The target is the methylated-DNA-[protein]-cysteine S-methyltransferase DNA binding domain-containing protein from Acidilobus.

Target sequence: MTQRAVEEMVYEAVKRIPRGKVTTYGAIAKALGISPRAVARALSKNPRPIEVPCHRVVMSNGRLGGYSFGGPEAKRRLLESEGVRFDKSGRVLKEHIIRDLSIDKNL

Starting antibody Fv, with each chain numbered sequentially: VH: QVQLVQSGAEVKKPGASVKVSCKASGYTSILYIDHWVRQAPGQGLEWMGRILVAIGYAKYAPRLQDRVTMTRDTSTSTVYMELSSLRSEDTAVYYCARSLGSDVLLYWGQGTTVTVSS VL: DVVMTQSPLSLPVTLGQPASISCKSSQSLVFTKGTNILHWFQQRPGQSPRRLIYKASNRSSGVPDRFSGSGSGTDFTLKISRVEAEDVGVYYCMQSLQIPYTFGQGTRLEIK

Here is the predicted structure of the unmutated complex.
Amino acid sequence: MTQRAVEEMVYEAVKRIPRGKVTTYGAIAKALGISPRAVARALSKNPRPIEVPCHRVVMSNGRLGGYSFGGPEAKRRLLESEGVRFDKSGRVLKEHIIRDLSIDKNL
Amino acid sequence: QVQLVQSGAEVKKPGASVKVSCKASGYTSILYIDHWVRQAPGQGLEWMGRILVAIGYAKYAPRLQDRVTMTRDTSTSTVYMELSSLRSEDTAVYYCARSLGSDVLLYWGQGTTVTVSS
Amino acid sequence: DVVMTQSPLSLPVTLGQPASISCKSSQSLVFTKGTNILHWFQQRPGQSPRRLIYKASNRSSGVPDRFSGSGSGTDFTLKISRVEAEDVGVYYCMQSLQIPYTFGQGTRLEIK
Repeated sequence: MTQRAVEEMVYEAVKRIPRGKVTTYGAIAKALGISPRAVARALSKNPRPIEVPCHRVVMSNGRLGGYSFGGPEAKRRLLESEGVRFDKSGRVLKEHIIRDLSIDKNL
Repeated sequence: QVQLVQSGAEVKKPGASVKVSCKASGYTSILYIDHWVRQAPGQGLEWMGRILVAIGYAKYAPRLQDRVTMTRDTSTSTVYMELSSLRSEDTAVYYCARSLGSDVLLYWGQGTTVTVSS
Repeated sequence: DVVMTQSPLSLPVTLGQPASISCKSSQSLVFTKGTNILHWFQQRPGQSPRRLIYKASNRSSGVPDRFSGSGSGTDFTLKISRVEAEDVGVYYCMQSLQIPYTFGQGTRLEIK
């Protein structure tokens, strides 16, 4: 599977995550049958911020991870502006996290 | 419906700076990307840069990167473009334009004429 | 930088006749399969630019159906099926896939 094909699948999956929600690198990886590292690499190369909402992808424990458009602080501000809330340790509250993407397909 | 209203015309000397404002009214969203585009007299359009309005993160055209700064004030729904070290070739109409998701450059301001007198 | 080349640069058209404007990019504008990050703008005399077509083929709201866009990769076309007097102006293609975003040189449409 080419790197471009992986990027396209990841970007299309991320576009489905609604405002006010997040998913995890692992959830995308599981849904697409690829490694979490491949997901993270594709998201780091996202040329279209906001339209492809890579800021809505966090670590499985709710921590933010990186964000190519201003780092985790910018990612947090963007998520907060979308209504996402955080606990005292800086993790996204579980109610915002979608862990099962069910991208299977009746594609 | 979104309207973008820009500040008035400016006349500047070479070496000065100019700061143009673009105030948005109407539908409020936090997910805008605002752009600045300029047009020299009788010339085509040149993209100068964009700003992610929600977080204030900007990217600029490389050839202007050392002279342009884009900022925003969320309390007034206003974005700003500042161009420094002005030269006569910076004489142009400066437009702000707004993208919302896949609605790329859908809304445009009325333009602001900046004249740099030699 | 992605260079955008339009042809023709001057397009005199008889009222009621079709018009066609070509835009070619120096690099592919494909973002994902079926999505090309190429847009068309109209600038009437003395006015701000107005988006006509986005992502190669999608007509903006309020744009008459006589305007259509097509193409993919590096080769794109704007067509006007029947030119009207109000269509006078300069037409620009633009890519927004890679920074810096770049416009074509413009095509001036005039009525003969």

All structures and effects on binding described here are computed predictions, not measurements.

Q: What does heavy A54L, in CDR-H2, do to the complex?

A: It is predicted to stabilize the complex greatly. Alanine only grazes L78 on a target helix, whereas leucine reaches far enough to pack against it, probably burying more nonpolar surface. This mutant becomes the parent sequence, the design on which further substitutions are made and against which they are judged.

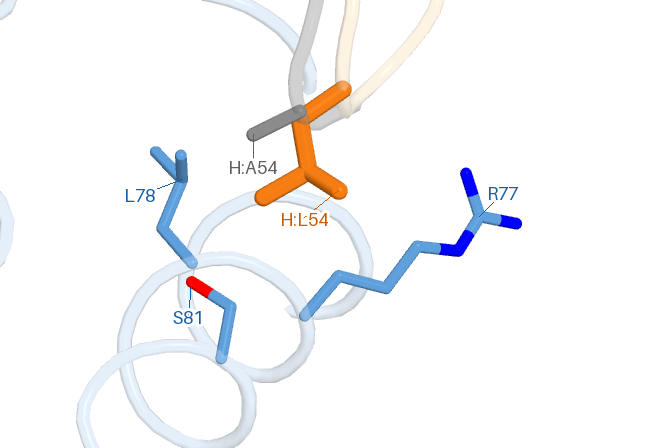
Heavy A54L beside target R77, L78 and S81, with the old side chain in gray, the new one in orange and target residues in blue. Throughout, dashed lines are the polar contacts of just the one model drawn; the text goes by what most predictions agree on, which may be fewer bonds.

Q: How does heavy L31D, in CDR-H1, fare?

A: It ranks about the same, so the parent sequence stays. Leucine lightly brushes target I50, L78, S81 and E82. Aspartate rests against target I50 and forms a salt bridge with R19, but also lies near the negatively charged E82. The attraction and repulsion may cancel.

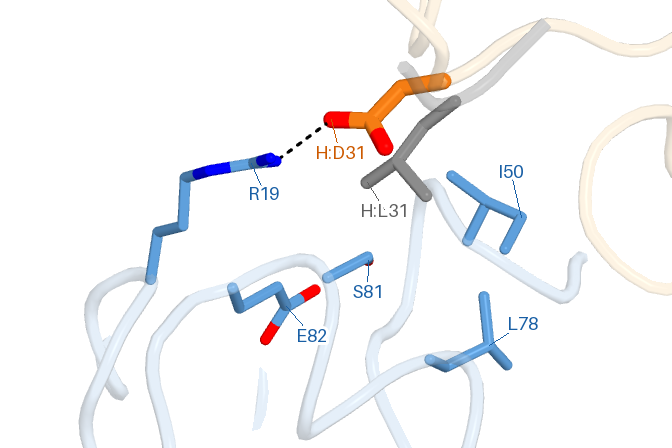
Heavy L31D among target R19, I50, L78, S81 and E82.

Q: What happens with light K55S, in CDR-L2?

A: Predicted binding is essentially unchanged, and the substitution is not kept. Serine gives up the lysine's salt bridge to target E51, and the backbone hydrogen bonds linking light K33 to target E8 and light S96 to target R48 also go. A new contact between light T32 and target E12 may partly compensate, or the salt bridge may contribute little.

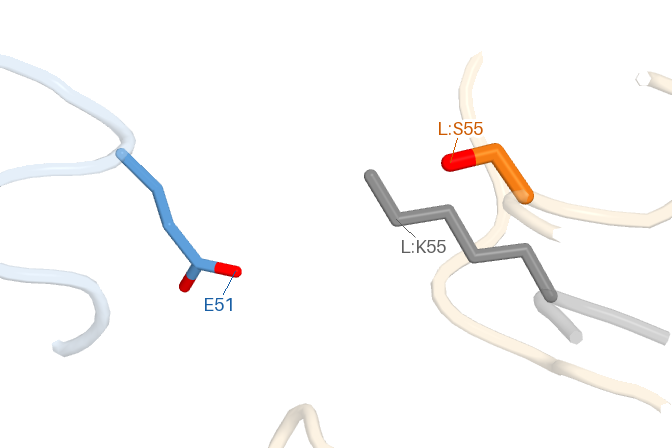
Light K55S next to target E51.

Q: Where does heavy Y57D, in CDR-H2, rank?

A: It ranks worse than the parent sequence. Tyrosine lies against F69 and G70 in a target loop, while aspartate reaches only F69. Some packing is gained elsewhere, though light K55 also comes near the like-charged target R48. A small acid is probably a poor replacement for a broad ring on this surface.

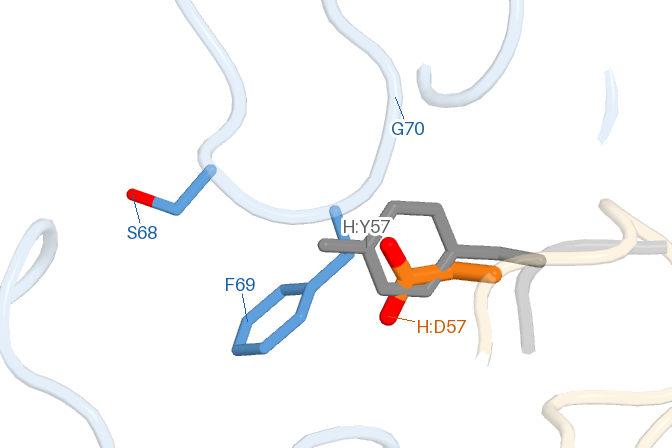
Heavy Y57D by target S68, F69 and G70.

Q: What is the effect of heavy I55P, also in CDR-H2?

A: The mutant is a far poorer predicted binder. Isoleucine nestles against A74 and L78 on a target helix. With proline, the complex cannot be modelled reliably, so its contacts are unknown. Proline may both remove hydrophobic packing and distort the loop backbone.

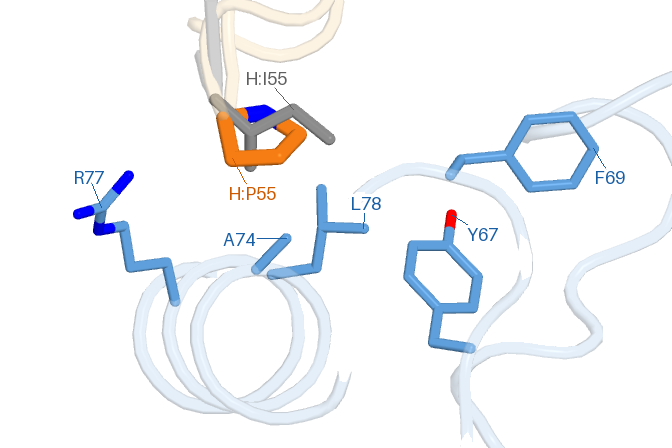
Heavy I55P laid onto the parent sequence's pose, near target F69, A74, R77 and L78.

Q: How does heavy I33Y, in CDR-H1, compare?

A: It is predicted to bind far more weakly. Isoleucine makes a hydrophobic contact with target I50, and the mutant has no trustworthy placement on the target. The larger tyrosine plausibly does not fit in the same space.

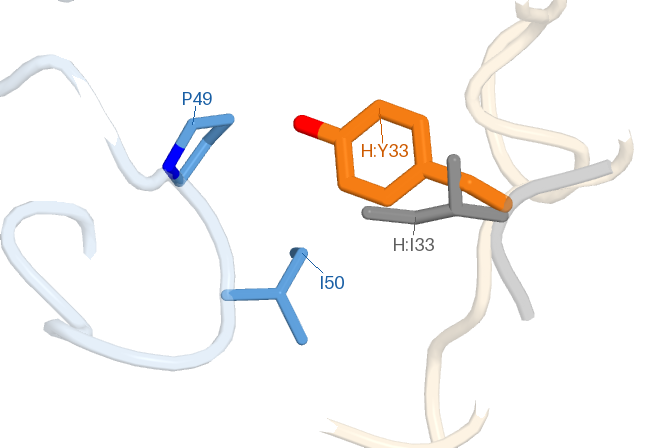
Heavy I33Y overlaid on the parent sequence's pose, with target P49 and I50.

Q: What comes of light L97V, in CDR-L3?

A: It ranks roughly level with the parent sequence and is not carried forward. Leucine skims target P47 and R48, and valine skims only R48, which suggests a peripheral position. Elsewhere, heavy Y57 loses target G70, while heavy I55 gains target F69 and light T32 gains target E12.

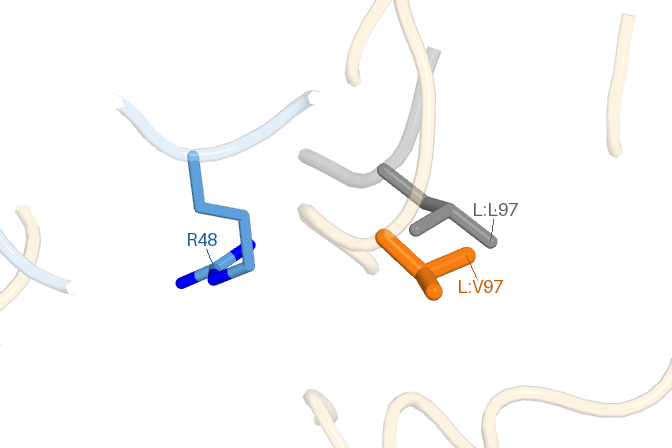
Light L97V near target R48.

Q: What about heavy L52I, in CDR-H2?

A: This mutant is predicted to bind more tightly and becomes the parent sequence, retaining heavy A54L. Leucine sits against target P49 alone, while isoleucine also meets I50 and F69. The two are isomers, so branching closer to the backbone probably fits this hydrophobic patch better. The gain comes despite a lost backbone hydrogen bond between light K33 and target E8.

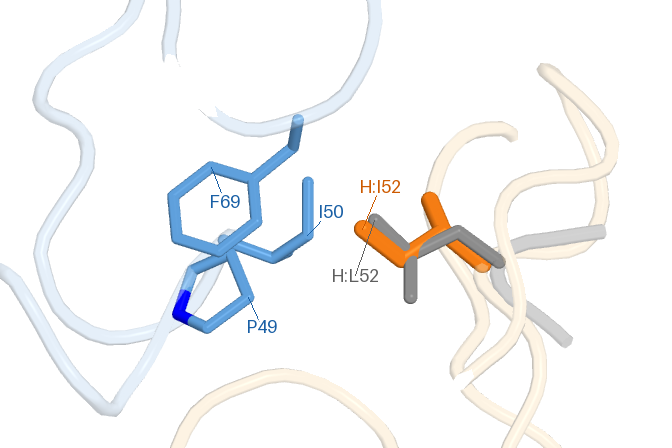
Heavy L52I with target P49, I50 and F69.

Q: How does the complex respond to light S96Y, in CDR-L3?

A: The substitution is predicted to destabilize it severely. The serine's backbone hydrogen bond with target R48 gives way to tyrosine packing against that arginine. Light K33 regains its bond to target E8, but that is not enough. The bulky ring may prevent the close approach that the hydrogen bond to R48 needs.

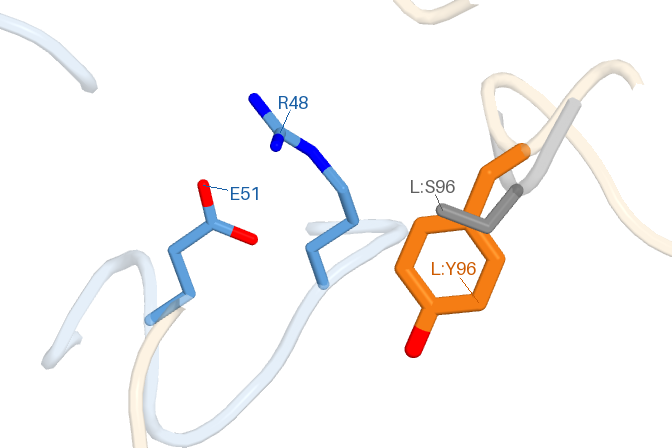
Light S96Y beside target R48 and E51.

Q: How does light K33N, in CDR-L1, rank?

A: It ranks worse. Lysine has only a glancing contact with target E8, whereas asparagine makes a backbone hydrogen bond to it and leans on E12. Light T32 also picks up target Y11. These added contacts do not explain the decline.

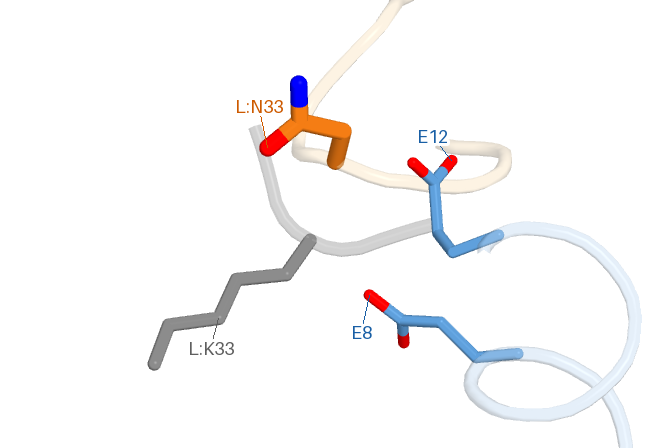
Light K33N alongside target E8 and E12.

Q: What does light T32Y, next door in CDR-L1, do?

A: It yields a far poorer predicted binder. Threonine fits against E8 and E12 on a target helix and hydrogen-bonds to E12. Tyrosine keeps the packing but extends to target K15 and bonds there instead, while heavy L31 loses its contact with target I50. The larger side chain may shift how the antibody sits.

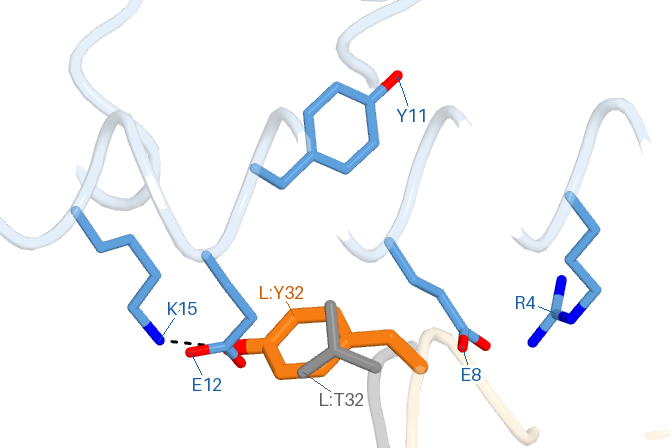
Light T32Y with target E8, Y11, E12 and K15.

Q: How does heavy Y57E, in CDR-H2, fare?

A: It is predicted to bind much more weakly. Like aspartate before it, glutamate keeps target F69 but loses G70, and extra packing by light T32 and K33 does not make up the difference. Both acids suggest that this target loop prefers an aromatic ring to a negative charge.

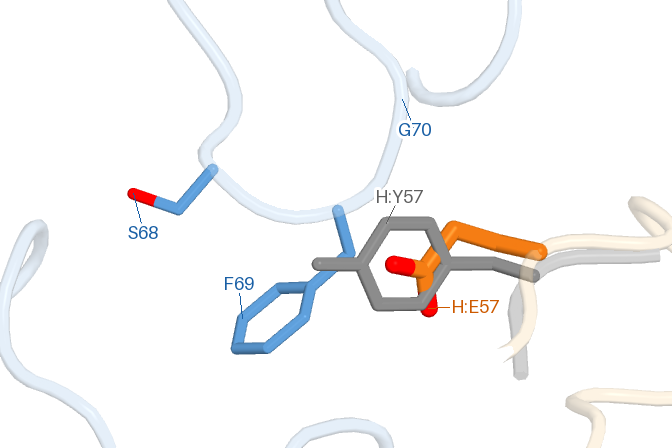
Heavy Y57E near target S68, F69 and G70.

Q: What is the result of heavy L31F, in CDR-H1?

A: The mutant ranks worse. In the current parent sequence, leucine packs against target I50, L78 and E82, and phenylalanine retains only E82. Heavy I33 also loses target I50, although heavy Y57 gains a hydrogen bond to the backbone of target S68. The ring seems to disturb packing around I50, a contact that aspartate could make.

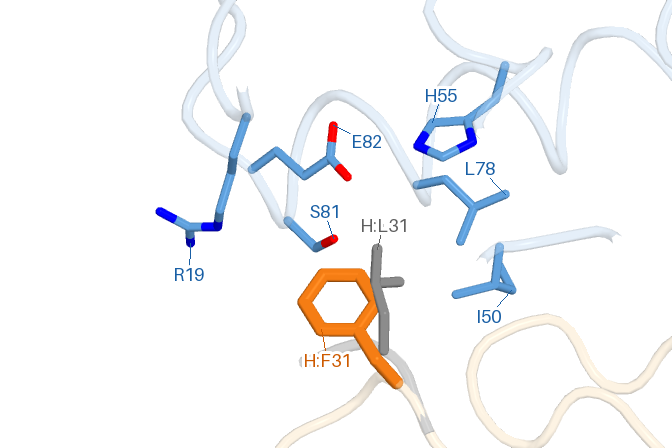
Heavy L31F among target R19, I50, L78 and E82.

Q: What happens with light T32S, in CDR-L1?

A: It is predicted to destabilize the complex greatly. Serine preserves the packing with target E8 and E12 and the hydrogen bond to E12, and light K33 now meets E12 too, so the contacts do not account for the drop. Taken with the tyrosine mutant, it suggests that threonine's compact, branched shape matters.

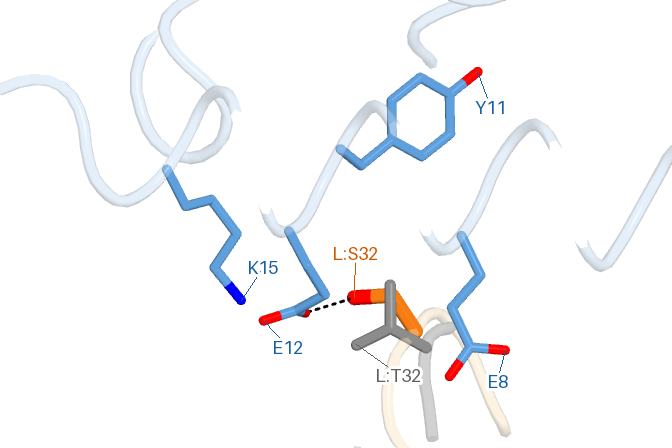
Light T32S by target E8, Y11, E12 and K15.

Q: Where does heavy I52W, in CDR-H2, stand?

A: It ranks far worse. Isoleucine fits against target P49, I50 and F69, while the tryptophan mutant gives no dependable bound structure. A site that accommodates leucine and favors isoleucine is probably too small for an indole ring.

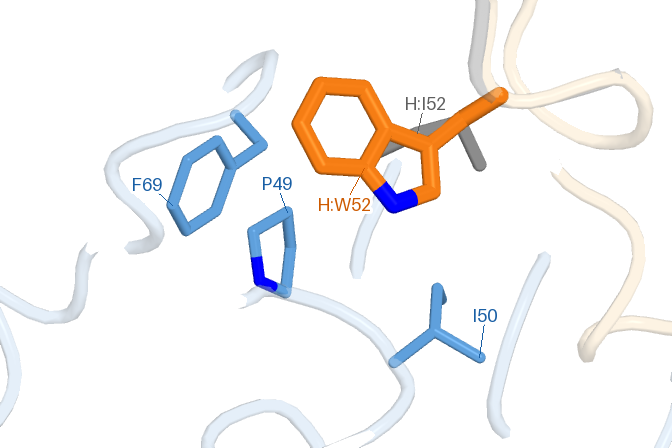
Heavy I52W superimposed on the parent sequence's pose, with target P49, I50 and F69.

Q: And light S96W, in CDR-L3?

A: It is a much poorer predicted binder. The mutant's placement is too uncertain to show what becomes of the serine's backbone hydrogen bond with target R48. As with tyrosine, excess bulk is the likely cause.

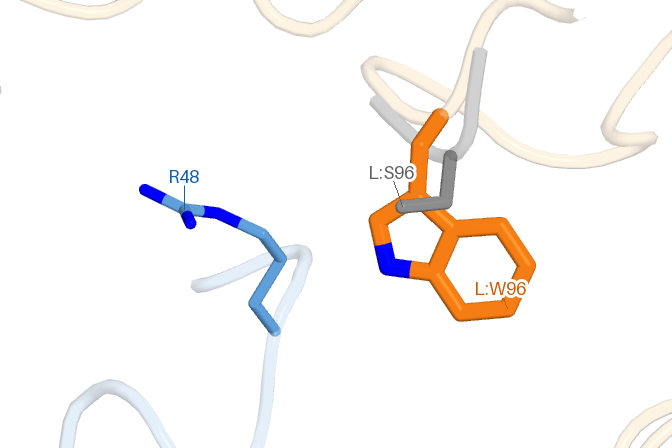
Light S96W laid onto the parent sequence's pose, beside target R48.

Q: What does heavy V104D, in CDR-H3, do?

A: It is predicted to stabilize the complex, and the mutant becomes the parent sequence. Valine hardly reaches target R48 and E51, whereas aspartate forms a salt bridge with R48, the probable source of the gain. Light S96 adds a hydrogen bond to the same arginine, heavy S102 settles against target E51 and light L97 against target P47, while heavy L31 loses target E82.

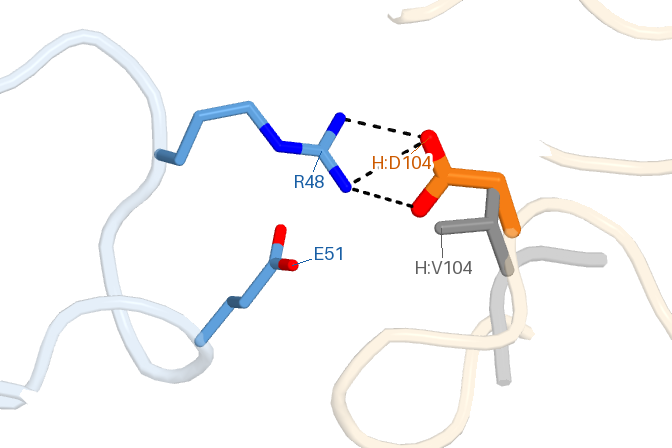
Heavy V104D with target R48 and E51.

The best design overall is heavy A54L+L52I+V104D, which ranks far better than the start and has a confidently predicted interface.

Its sequence: VH: QVQLVQSGAEVKKPGASVKVSCKASGYTSILYIDHWVRQAPGQGLEWMGRIIVLIGYAKYAPRLQDRVTMTRDTSTSTVYMELSSLRSEDTAVYYCARSLGSDDLLYWGQGTTVTVSS VL: DVVMTQSPLSLPVTLGQPASISCKSSQSLVFTKGTNILHWFQQRPGQSPRRLIYKASNRSSGVPDRFSGSGSGTDFTLKISRVEAEDVGVYYCMQSLQIPYTFGQGTRLEIK

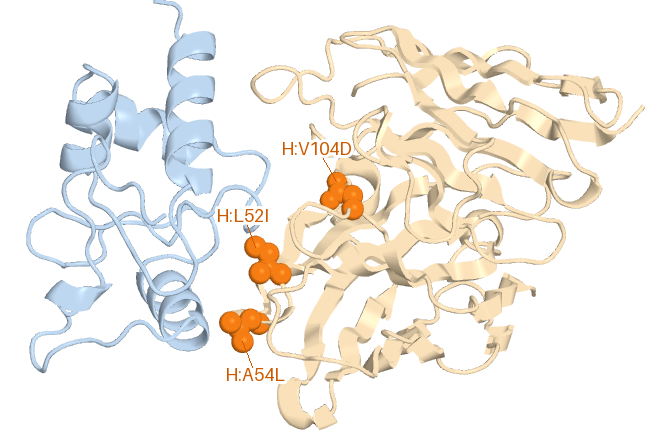
The whole final complex, with the target in pale blue, the antibody in pale orange and the side chains that differ from the start as orange spheres.

Q: What does this target want from a binder?

A: The predictions favor medium-sized aliphatic side chains on its hydrophobic patches: heavy L54 and I55 against the target helix bearing L78, heavy I52 against target P49, I50 and F69, and heavy I33 against target I50. They also favor tyrosine at heavy 57 over target F69 and G70, and threonine at light 32 by target E8 and E12. Target R48 is best met by an aspartate at heavy 104 and a small serine at light 96. Light F31 covers target Y11, P47, R48 and V52, though no mutant tests its importance.

Heavy L31D, light K55S and light L97V each make little predicted difference. The changes to avoid are aromatic rings at heavy 31, 33 and 52 or light 32 and 96, acids at heavy 57, proline at heavy 55, serine at light 32 and asparagine at light 33.